Designing a minibinder against a Duganella restriction endonuclease

The target is a restriction endonuclease from Duganella: MMRLPPTMTLADLKQLEALNPQMPQFAHRIMAMTYSEFIETVYVELDTFVRDLERDRNRYQGVSEDLLNSSVARHFRALGYTADFDKNNGGHADITVQLANYEWICEGKVVYSVDNSYLTKGYEQLIYRYGMGKQNVNEAALLIYSFGPDTPKVVNKWAQHLDQANKSKIGYANSVSSPLTSKGFAIECEHIHVGGGMLNIRSVAFQLYWNPAAAAAAAAAAAGVVAGTAAGSAAA

The starting minibinder: SQVEREKKQFRLWLKFVADMSDLSFEELKKFLKRLYEEIAERFDKRKDNPEFYERLKREFKEVLDEFIEELEERFKQ

The two are predicted to dock like this:
């Protein structure tokens, strides 16, 4: 049982929230005093959502891209942000997350294998629509909902694709790209538009593969049950 | 609205802190008031949207005062 001493500060509670996703996620959001701190907080919140979705991935098989995108918006809305998924925002589907005058935008794409063409569509929407140089809207993400068995390959091939596009000098129209960086589960690239605006895009993958037949067979084998009689029982 | 969502989150957070503390009413009241003062100090430094943060500061104080009243009643039991 956790007991909080009366000497804990707001900063201490921020750290505790990062370690305990079941806590109300309040202190780390309130302590964000800059756009950079807001963005750090947003990615902590996103990581919680990624982990929750990956844990429950059996329940998300076949879920539409639109429903996944609106679920991201709902996650942030429940945490106190202004957040929306708008399918008709200027003809582009995007997720916006706002706190005061700060904004973070993202685009989610479902893939079942390597699909750099489809990922590029989402990435270009972020570059062309949201990299206009507006202060406090310089950070965006591509969310890769990967339902295929080899998410590391999807990520590796996407990184290679981005690296080639950046080196070509004609990779993404009206922008100049920085070299890629890796931060944990994400690939980052900064884009500077011809007019001087900057946009940093992080590509974040969700590992959502689930093989129910293999899981059921393994459970039956572990229990010593002949195949066919143990199928279909799932915990709620 | 964003203010109403933040107020809801603040109340949930206050409840969590109180529930996870093994303190007397007077100790808990002092603890929660100090945490609010830390929050209010940070809001005072937010010059990029002062009207929003002044409103949030006032609304959070109301939430805190109501919560402390509820705590006092709970501790009388």
């Amino acid at each position: 049982m956790m007991r909080l001493p009366p000497t804990m500060t707001l900063a201490d509670l921020k750290q505790l929230e990062a370690l305990n996703p079941q806590m109300p996620q309040f202190a780390h959001r309130i302590m964000a005093m800059t756009y950079s701190e807001f963005i750090e907080t947003v990615y902590v919140e996103l990581d919680t959502f990624v982990r929750d979705l990956e844990r429950d991935r059996n329940r998300y098989q076949g879920v539409s891209e639109d429903l996944l995108n609106s679920s991201v918006a709902r996650h942030f809305r429940a945490l106190g942000y202004t957040a929306d998924f708008d399918k008709n925002n200027g003809g582009h589907a995007d997720i916006t997350v706002q706190l005061a005058n700060y904004e973070w935008i993202c685009e989610g794409k479902v893939v079942y294998s390597v699909d750099n063409s489809y990922l590029t569509k989402g990435y270009e929407q972020l570059i062309y629509r949201y990299g206009m140089g507006k202060q406090n809207v310089n950070e965006a993400a591509l969310l890769i909902y990967s339902f295929g068995p080899d998410t590391p390959k999807v990520v590796n091939k996407w990184a290679q694709h981005l690296d080639q596009a950046n080196k070509s000098k004609i990779g993404y129209a009206n922008s100049v790209s920085s070299p890629l960086t890796s931060k944990g589960f994400a690939i980052e690239c900064e884009h500077i538009h011809v007019g001087g605006g900057m946009l940093n895009i992080r590509s974040v993958a969700f590992q959502l593969y689930w093989n129910p037949a293999a899981a059921a067979a393994a459970a039956a084998a572990a229990a010593g049950v002949v195949a066919g009689t143990a199928a279909g029982s799932a915990a709620a | 609205s964003q203010v109403e969502r933040e107020k809801k989150q603040f109340r949930l957070w206050l409840k969590f802190v109180a529930d996870m503390s093994d303190l007397s009413f007077e100790e808990l009241k002092k603890f929660l008031k100090r945490l609010y003062e830390e929050i209010a100090e940070r809001f005072d430094k937010r010059k990029d949207n002062p009207e929003f943060y002044e409103r949030l500061k006032r609304e959070f104080k109301e939430v805190l005062d109501e919560f402390i009243e509820e705590l006092e009643e709970r501790f009388k039991q």

All structures and binding effects described here are computed predictions rather than measurements.

1. Q: What does F16S+D22G+R42F do to the starting binder? Its F16 lies against target M2, M23 and P24, D22 forms a salt bridge with target R3, and R42 touches target M31. A: The mutant is predicted to boost binding and becomes the working design. F42 nestles among target L10, I30, M31 and M33, while S16 keeps only target M23 and the salt bridge disappears. Covering that hydrophobic patch with a ring probably outweighs the losses, though the substitutions are not tested separately.

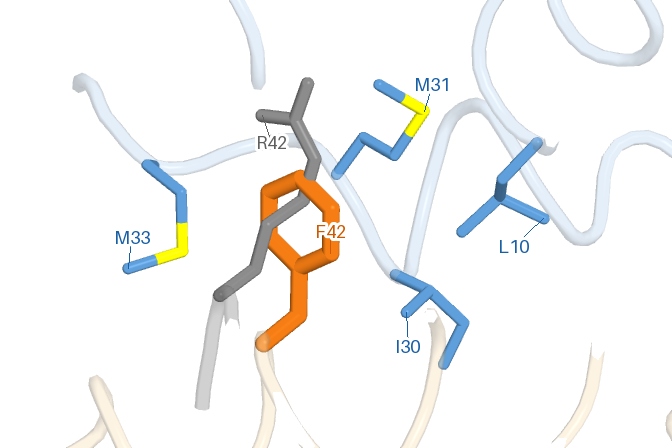
Binder R42F beside target L10, I30, M31 and M33, with the old side chain gray, the new one orange and target residues blue. Throughout, dashed lines are the polar contacts of just the one model drawn; the text goes by what most predictions agree on, which may be fewer bonds.

2. Q: Does the charge reversal E62K matter? Binder E62, on helix 3, has no lasting contact with the target. A: It is predicted to be tolerated, and the working design stays as it is. Lysine makes no steady contact either, which likely explains the indifference.

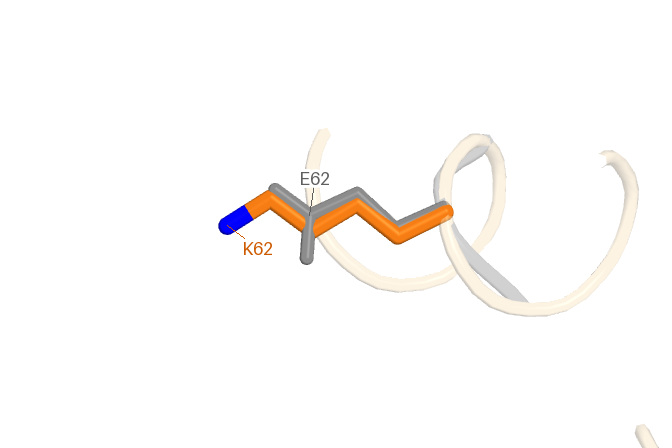
Binder E62K, with no target residue near enough to draw.

3. Q: How does V17L+F42R+D48E fare? Binder V17 touches target L13, F42 covers the hydrophobic patch, and D48 grazes target A100 and N101. A: Predicted affinity falls. L17 still meets target L13 and E48 gains a hydrogen bond to target N101, but R42 reaches only M31 of the target's patch. Losing the ring's coverage is the likeliest cost.

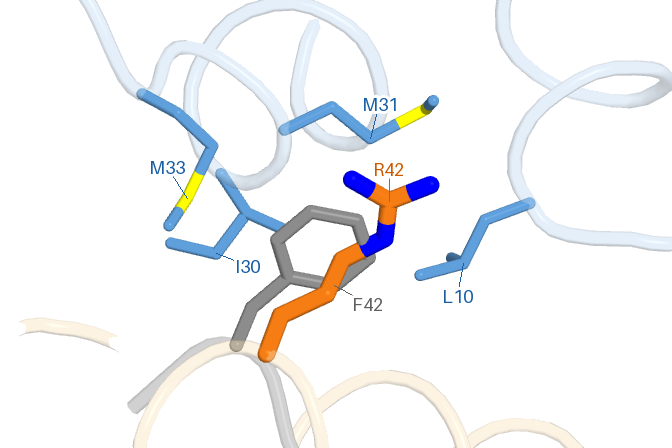
Binder F42R with target L10, I30, M31 and M33.

4. Q: What about E6Q+Y53A? Binder E6, on helix 1, pairs its charge with target R29 and touches G80, while Y53, on helix 3, brushes target A100. A: This mutant is inferior by the score. Q6 trades the salt bridge for hydrogen bonds to target R29 and the G80 backbone, and also touches target L99. A53 has no steady partner. Either substitution could be responsible.

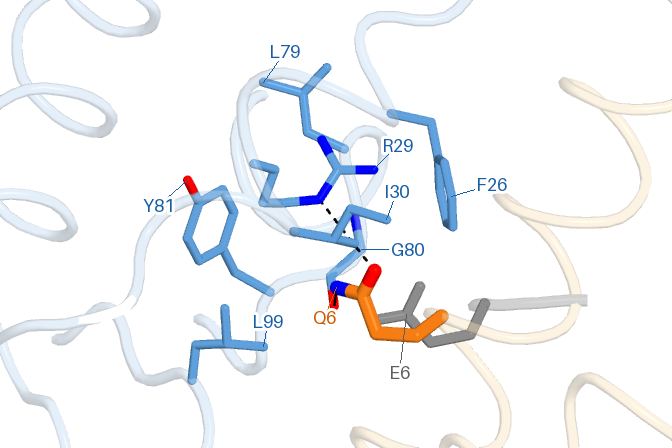
Binder E6Q among target F26, R29, I30, L79, G80, Y81 and L99.

5. Q: What happens with Q9W? Binder Q9, on helix 1, hydrogen-bonds to the backbone of target A78 and rests against L79. A: The substitution is predicted to diminish binding. Tryptophan spreads over target P24, R29, A78, L79 and G80 and bonds to the L79 backbone instead. Its bulk may fit poorly here, or the wider contact may not repay the loss of glutamine's hydrogen bond.

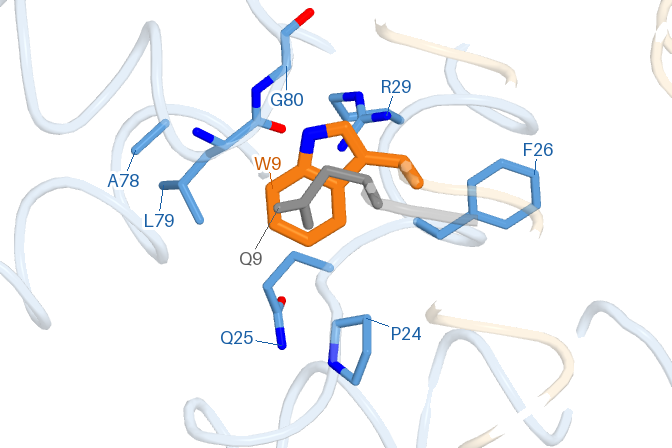
Binder Q9W near target P24, R29, A78, L79 and G80.

6. Q: What is the effect of R5Y? Binder R5, on helix 1, lies against target R77, placing like charges together. A: It is predicted to destabilize the complex. Tyrosine removes the repulsion and hydrogen-bonds to the target backbone at R77, A78 and G80, but binder Q9 loses its contact with target L79. The ring may be crowding its neighbor on the helix.

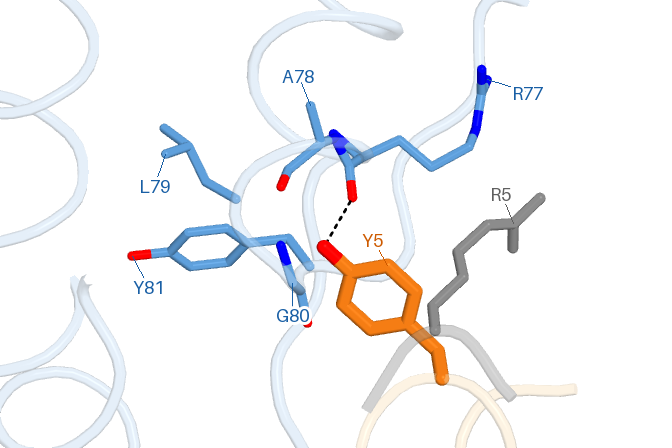
Binder R5Y alongside target R77, A78, L79, G80 and Y81.

7. Q: How does R5N+F31L compare? Binder R5 still faces target R77, and F31, on helix 2, leans on target P6 and M8. A: Predicted affinity rises, and both substitutions join the working design. N5 hydrogen-bonds to the target R77 backbone, L31 keeps target M8, and binder E27 gains a salt bridge with target R3. Asparagine plausibly relieves the repulsion without tyrosine's bulk, although F31L may contribute too.

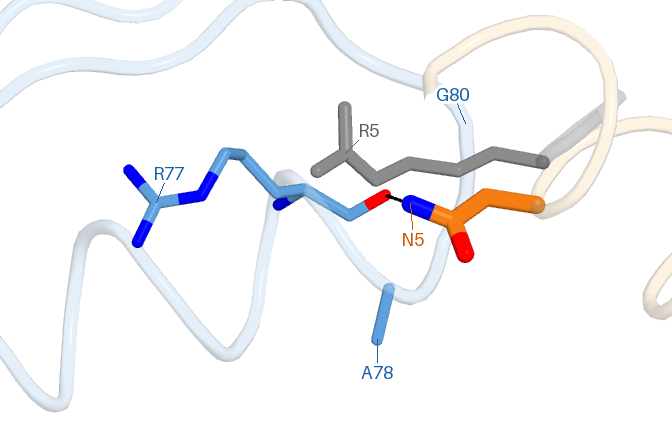
Binder R5N with target R77, A78 and G80.

8. Q: What does F42M do? Binder F42, on helix 2, contacts target L10, I30, M31 and M33. A: The change is predicted to be damaging. Methionine retains target M31 and M33 but lets go of L10 and I30. Since this substitution comes alone, it suggests that hydrophobicity is not enough and that the patch favors the breadth of a rigid ring.

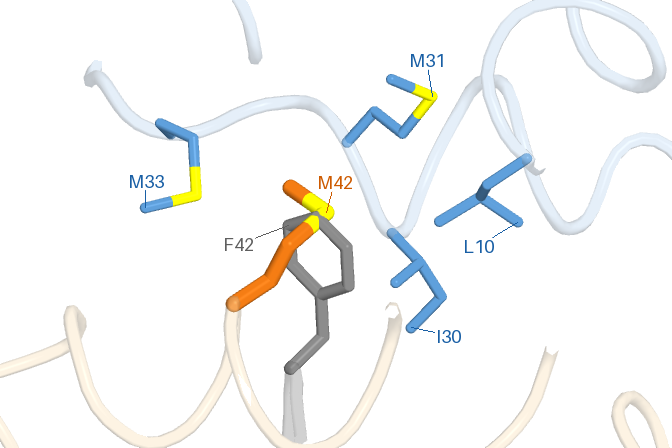
Binder F42M against target L10, I30, M31 and M33.

9. Q: What follows from E6L+L35F? Binder E6 has its salt bridge to target R29, and L35, on helix 2, sits against target T9, L10 and L13. A: Predicted affinity falls sharply. L6 gives up the bridge and touches target I30 and G80. F35 adds target M8, while binder E38 loses target T9 and binder W13 loses target P24. A ring at position 35 may displace its neighbors, but its effect cannot be separated from that of E6L.

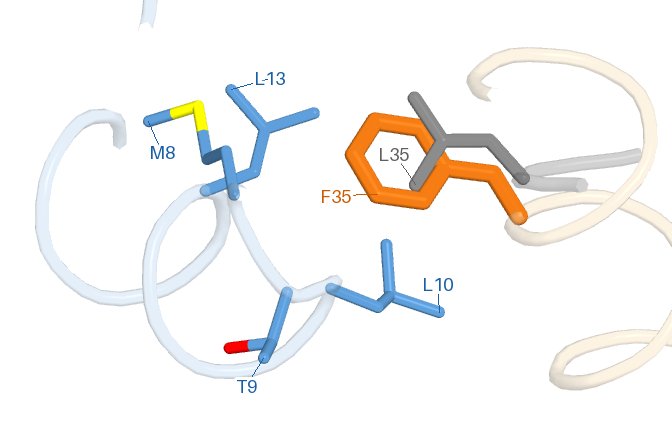
Binder L35F beside target M8, T9, L10 and L13.

10. Q: And E6M by itself? Binder E6 again starts out paired with target R29 and touching G80. A: It is predicted to be advantageous and enters the working design. Methionine keeps target G80 without the salt bridge. Elsewhere, binder Q9 gains target F26 and binder S21 gains target L4, while other contacts lapse. The bridge appears dispensable, but the contacts do not clearly explain the gain, and the earlier mutants with glutamine or leucine here carried other substitutions.

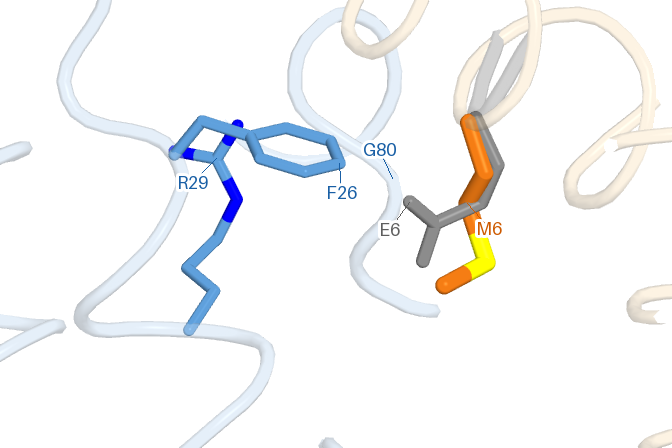
Binder E6M near target F26, R29 and G80.

11. Q: How does Q2L+E38A+F42M fare? Binder Q2 hydrogen-bonds to target T82 and the G80 backbone, E38 lies along target T9 and L10 and bonds to the L10 backbone, and F42 covers the hydrophobic patch. A: The mutant is far inferior by the score. Those hydrogen bonds all vanish, leaving L2 against target G80 and Y81, A38 against target L10, and M42 against target I30 and M31. F42M is already unfavorable alone, and the missing bonds probably add to its cost.

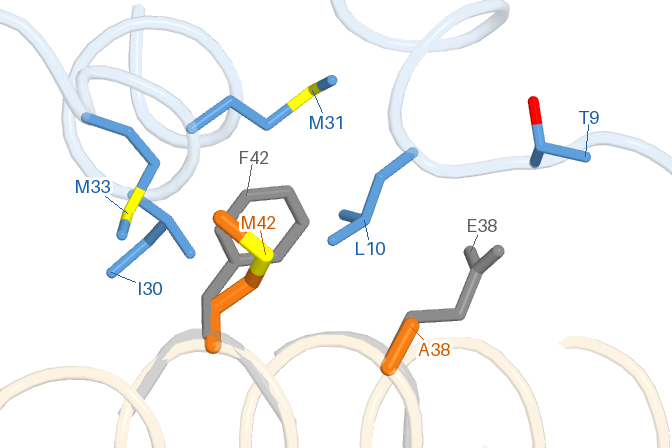
Binder F42M and E38A with target T9, L10, I30, M31 and M33.

12. Q: What does the shorter acid in E38D do? Binder E38, on helix 2, touches target T9 and L10 and bonds to the L10 backbone. A: Predicted affinity is essentially unchanged, so the working design keeps E38. Aspartate loses target T9 but preserves both the contact and the hydrogen bond with L10, which may be what matters most at this position.

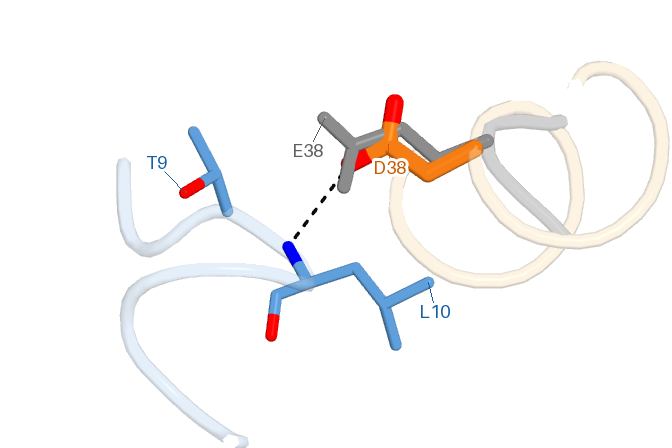
Binder E38D next to target T9 and L10.

13. Q: What comes of the polar set F10Q+L31N+L35Q? Binder F10 touches target F26, L31 touches target M8, and L35 meets target T9, L10 and L13. A: The set is predicted to be tolerated, with no gain, and is not carried forward. Q10 still meets target F26. N31 hydrogen-bonds to the target backbone at P6 and M8, and Q35 bonds to it at M8 while keeping target L13. The loop's accessible backbone seems to let hydrogen bonds make up for lost hydrophobic contact.

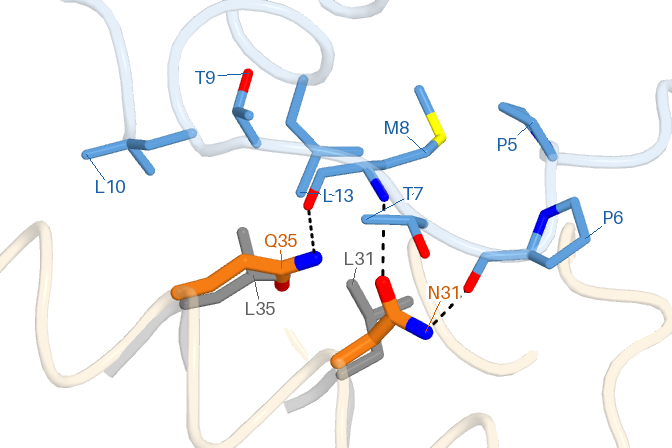
Binder L35Q and L31N along target P5 through L10, and L13.

14. Q: What about Q9E+L31M+L35Y? Binder Q9 bonds to the target A78 backbone and touches F26 and L79, L31 rests on target M8, and L35 on target T9, L10 and L13. A: The combination is predicted to destabilize the complex severely. E9 exchanges its contacts for a salt bridge with target R29, and binder N5 loses its backbone bond. M31 only skims target P5 and P6, while Y35 adds a bond to the target M8 backbone. Loosened helix 1 contacts and another bulky ring at position 35 are both plausible causes.

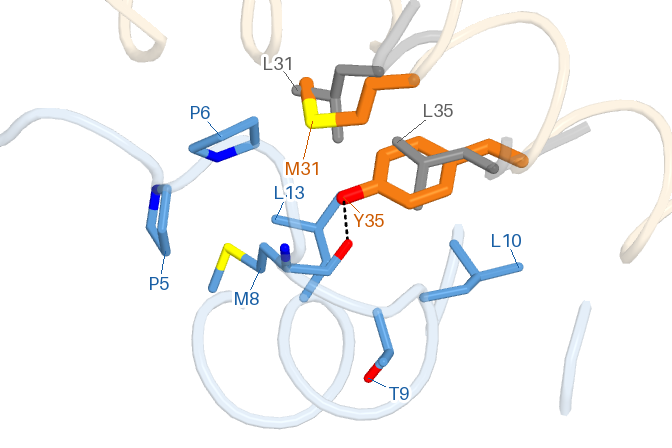
Binder L35Y and L31M with target P5, P6, M8, T9, L10 and L13.

15. Q: How does L12V+S16L+F42E compare? Binder L12 grazes target P24, S16 lightly brushes target M23 and P24, and F42 occupies the hydrophobic patch. A: Predicted affinity falls steeply. V12 has no steady contact, L16 settles against target P24, and E42 keeps only target I30 and M31. Binder W13 also loses its hydrogen bond to target E17. The main suspect is F42E, since a charge is costly to place against a nonpolar surface.

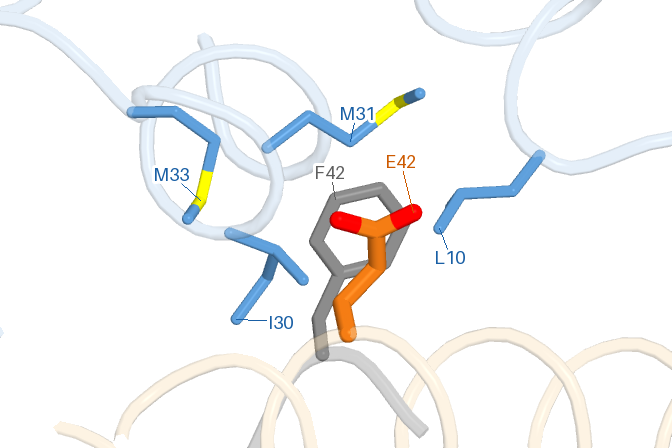
Binder F42E facing target L10, I30, M31 and M33.

16. Q: What happens with N5W+Q9L? Binder N5 and Q9 hydrogen-bond to the target backbone at R77 and A78, respectively, and Q9 also touches target F26 and L79. A: The pair is predicted to diminish binding greatly. W5 touches only target G80, L9 touches only target F26, and binder M6 loses its contact with target G80. Both backbone bonds are gone, suggesting that this end of the target helix is better served by modest amide side chains.

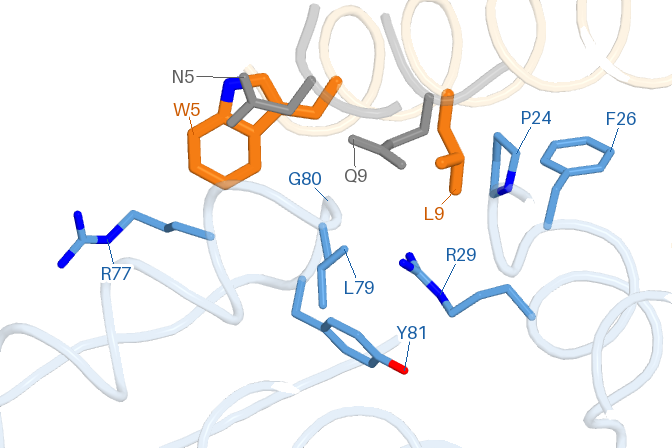
Binder Q9L and N5W near target P24, F26, R29, R77, L79, G80 and Y81.

17. Q: What is the effect of F10Y+S16Y+G22D? Binder F10 contacts target F26, S16 skims target M23 and P24, and the loop residue G22 hardly reaches target R3. A: The mutant is level with the working design by the score and is not adopted. Y10 keeps target F26, Y16 lies over target Q22, M23 and P24, and D22 restores the salt bridge with target R3. These gains may be worth little, or may be offset by the loss of binder S21's backbone bond to target L4.

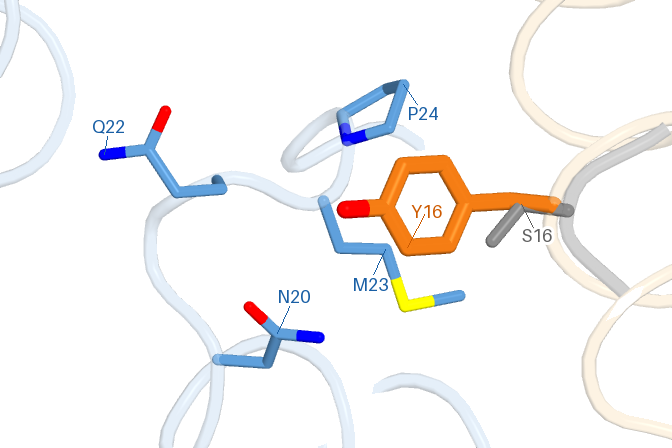
Binder S16Y beside target N20, Q22, M23 and P24.

18. Q: What does E38Y do? Binder E38 rests against target T9 and L10 and hydrogen-bonds to the L10 backbone. A: It is predicted to be damaging. Tyrosine keeps only target T9, and binder R34 loses its bonds to the target backbone at P6 and M8. Given that aspartate is tolerated here, the likely cost is the disrupted hydrogen bonding along this target loop.

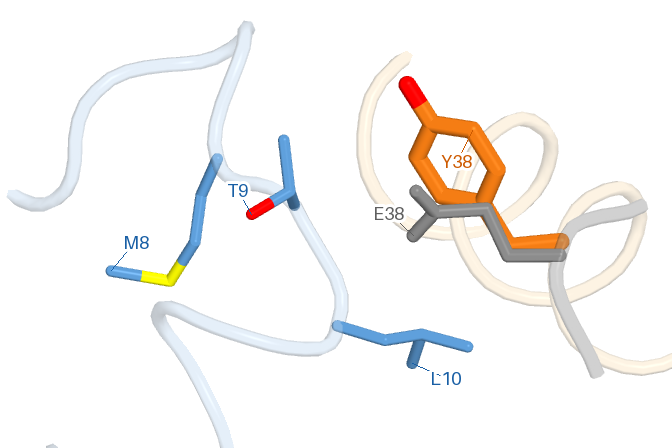
Binder E38Y with target M8, T9 and L10.

The best design overall is mutant 10, which carries R5N+E6M+F16S+D22G+F31L+R42F. It is far superior to the starting binder by the score, and its interface is predicted with confidence.

Its sequence: SQVENMKKQFRLWLKSVADMSGLSFEELKKLLKRLYEEIAEFFDKRKDNPEFYERLKREFKEVLDEFIEELEERFKQ

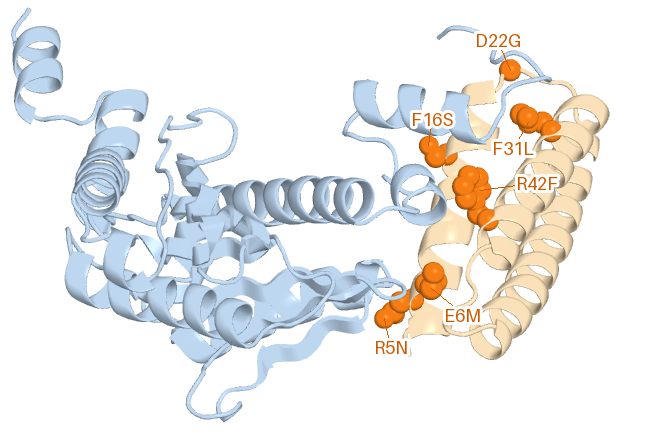
The whole final complex, with the target pale blue, the binder pale orange and side chains that differ from the start as orange spheres.

So what does this target want from a binder? The predictions most clearly favor phenylalanine at binder position 42, spanning target L10, I30, M31 and M33. They also favor side chains that hydrogen-bond to the target backbone: asparagine at 5 and glutamine at 9 for target R77 and A78, and glutamate or aspartate at 38 for target L10. At binder position 6, methionine is preferred to glutamate. Leucines serve at 31 and 35, where amides are also tolerated in combination.

Binder W13, against target L10, L13 and F26 and bonded to E17, and binder R34, bonded to the target loop backbone, look central in the model, though neither is varied. Binder positions 10, 16, 22 and 62 appear more permissive.

The predictions argue against large aromatics at binder positions 5, 9 and 38, and probably at 35, where they appear only alongside other substitutions. They also disfavor methionine at 42 and, less directly, a charge there or a positive charge beside target R77. In these models, an added contact or salt bridge does not reliably help, so the favored course is to keep the hydrophobic patch covered and the backbone hydrogen bonds intact.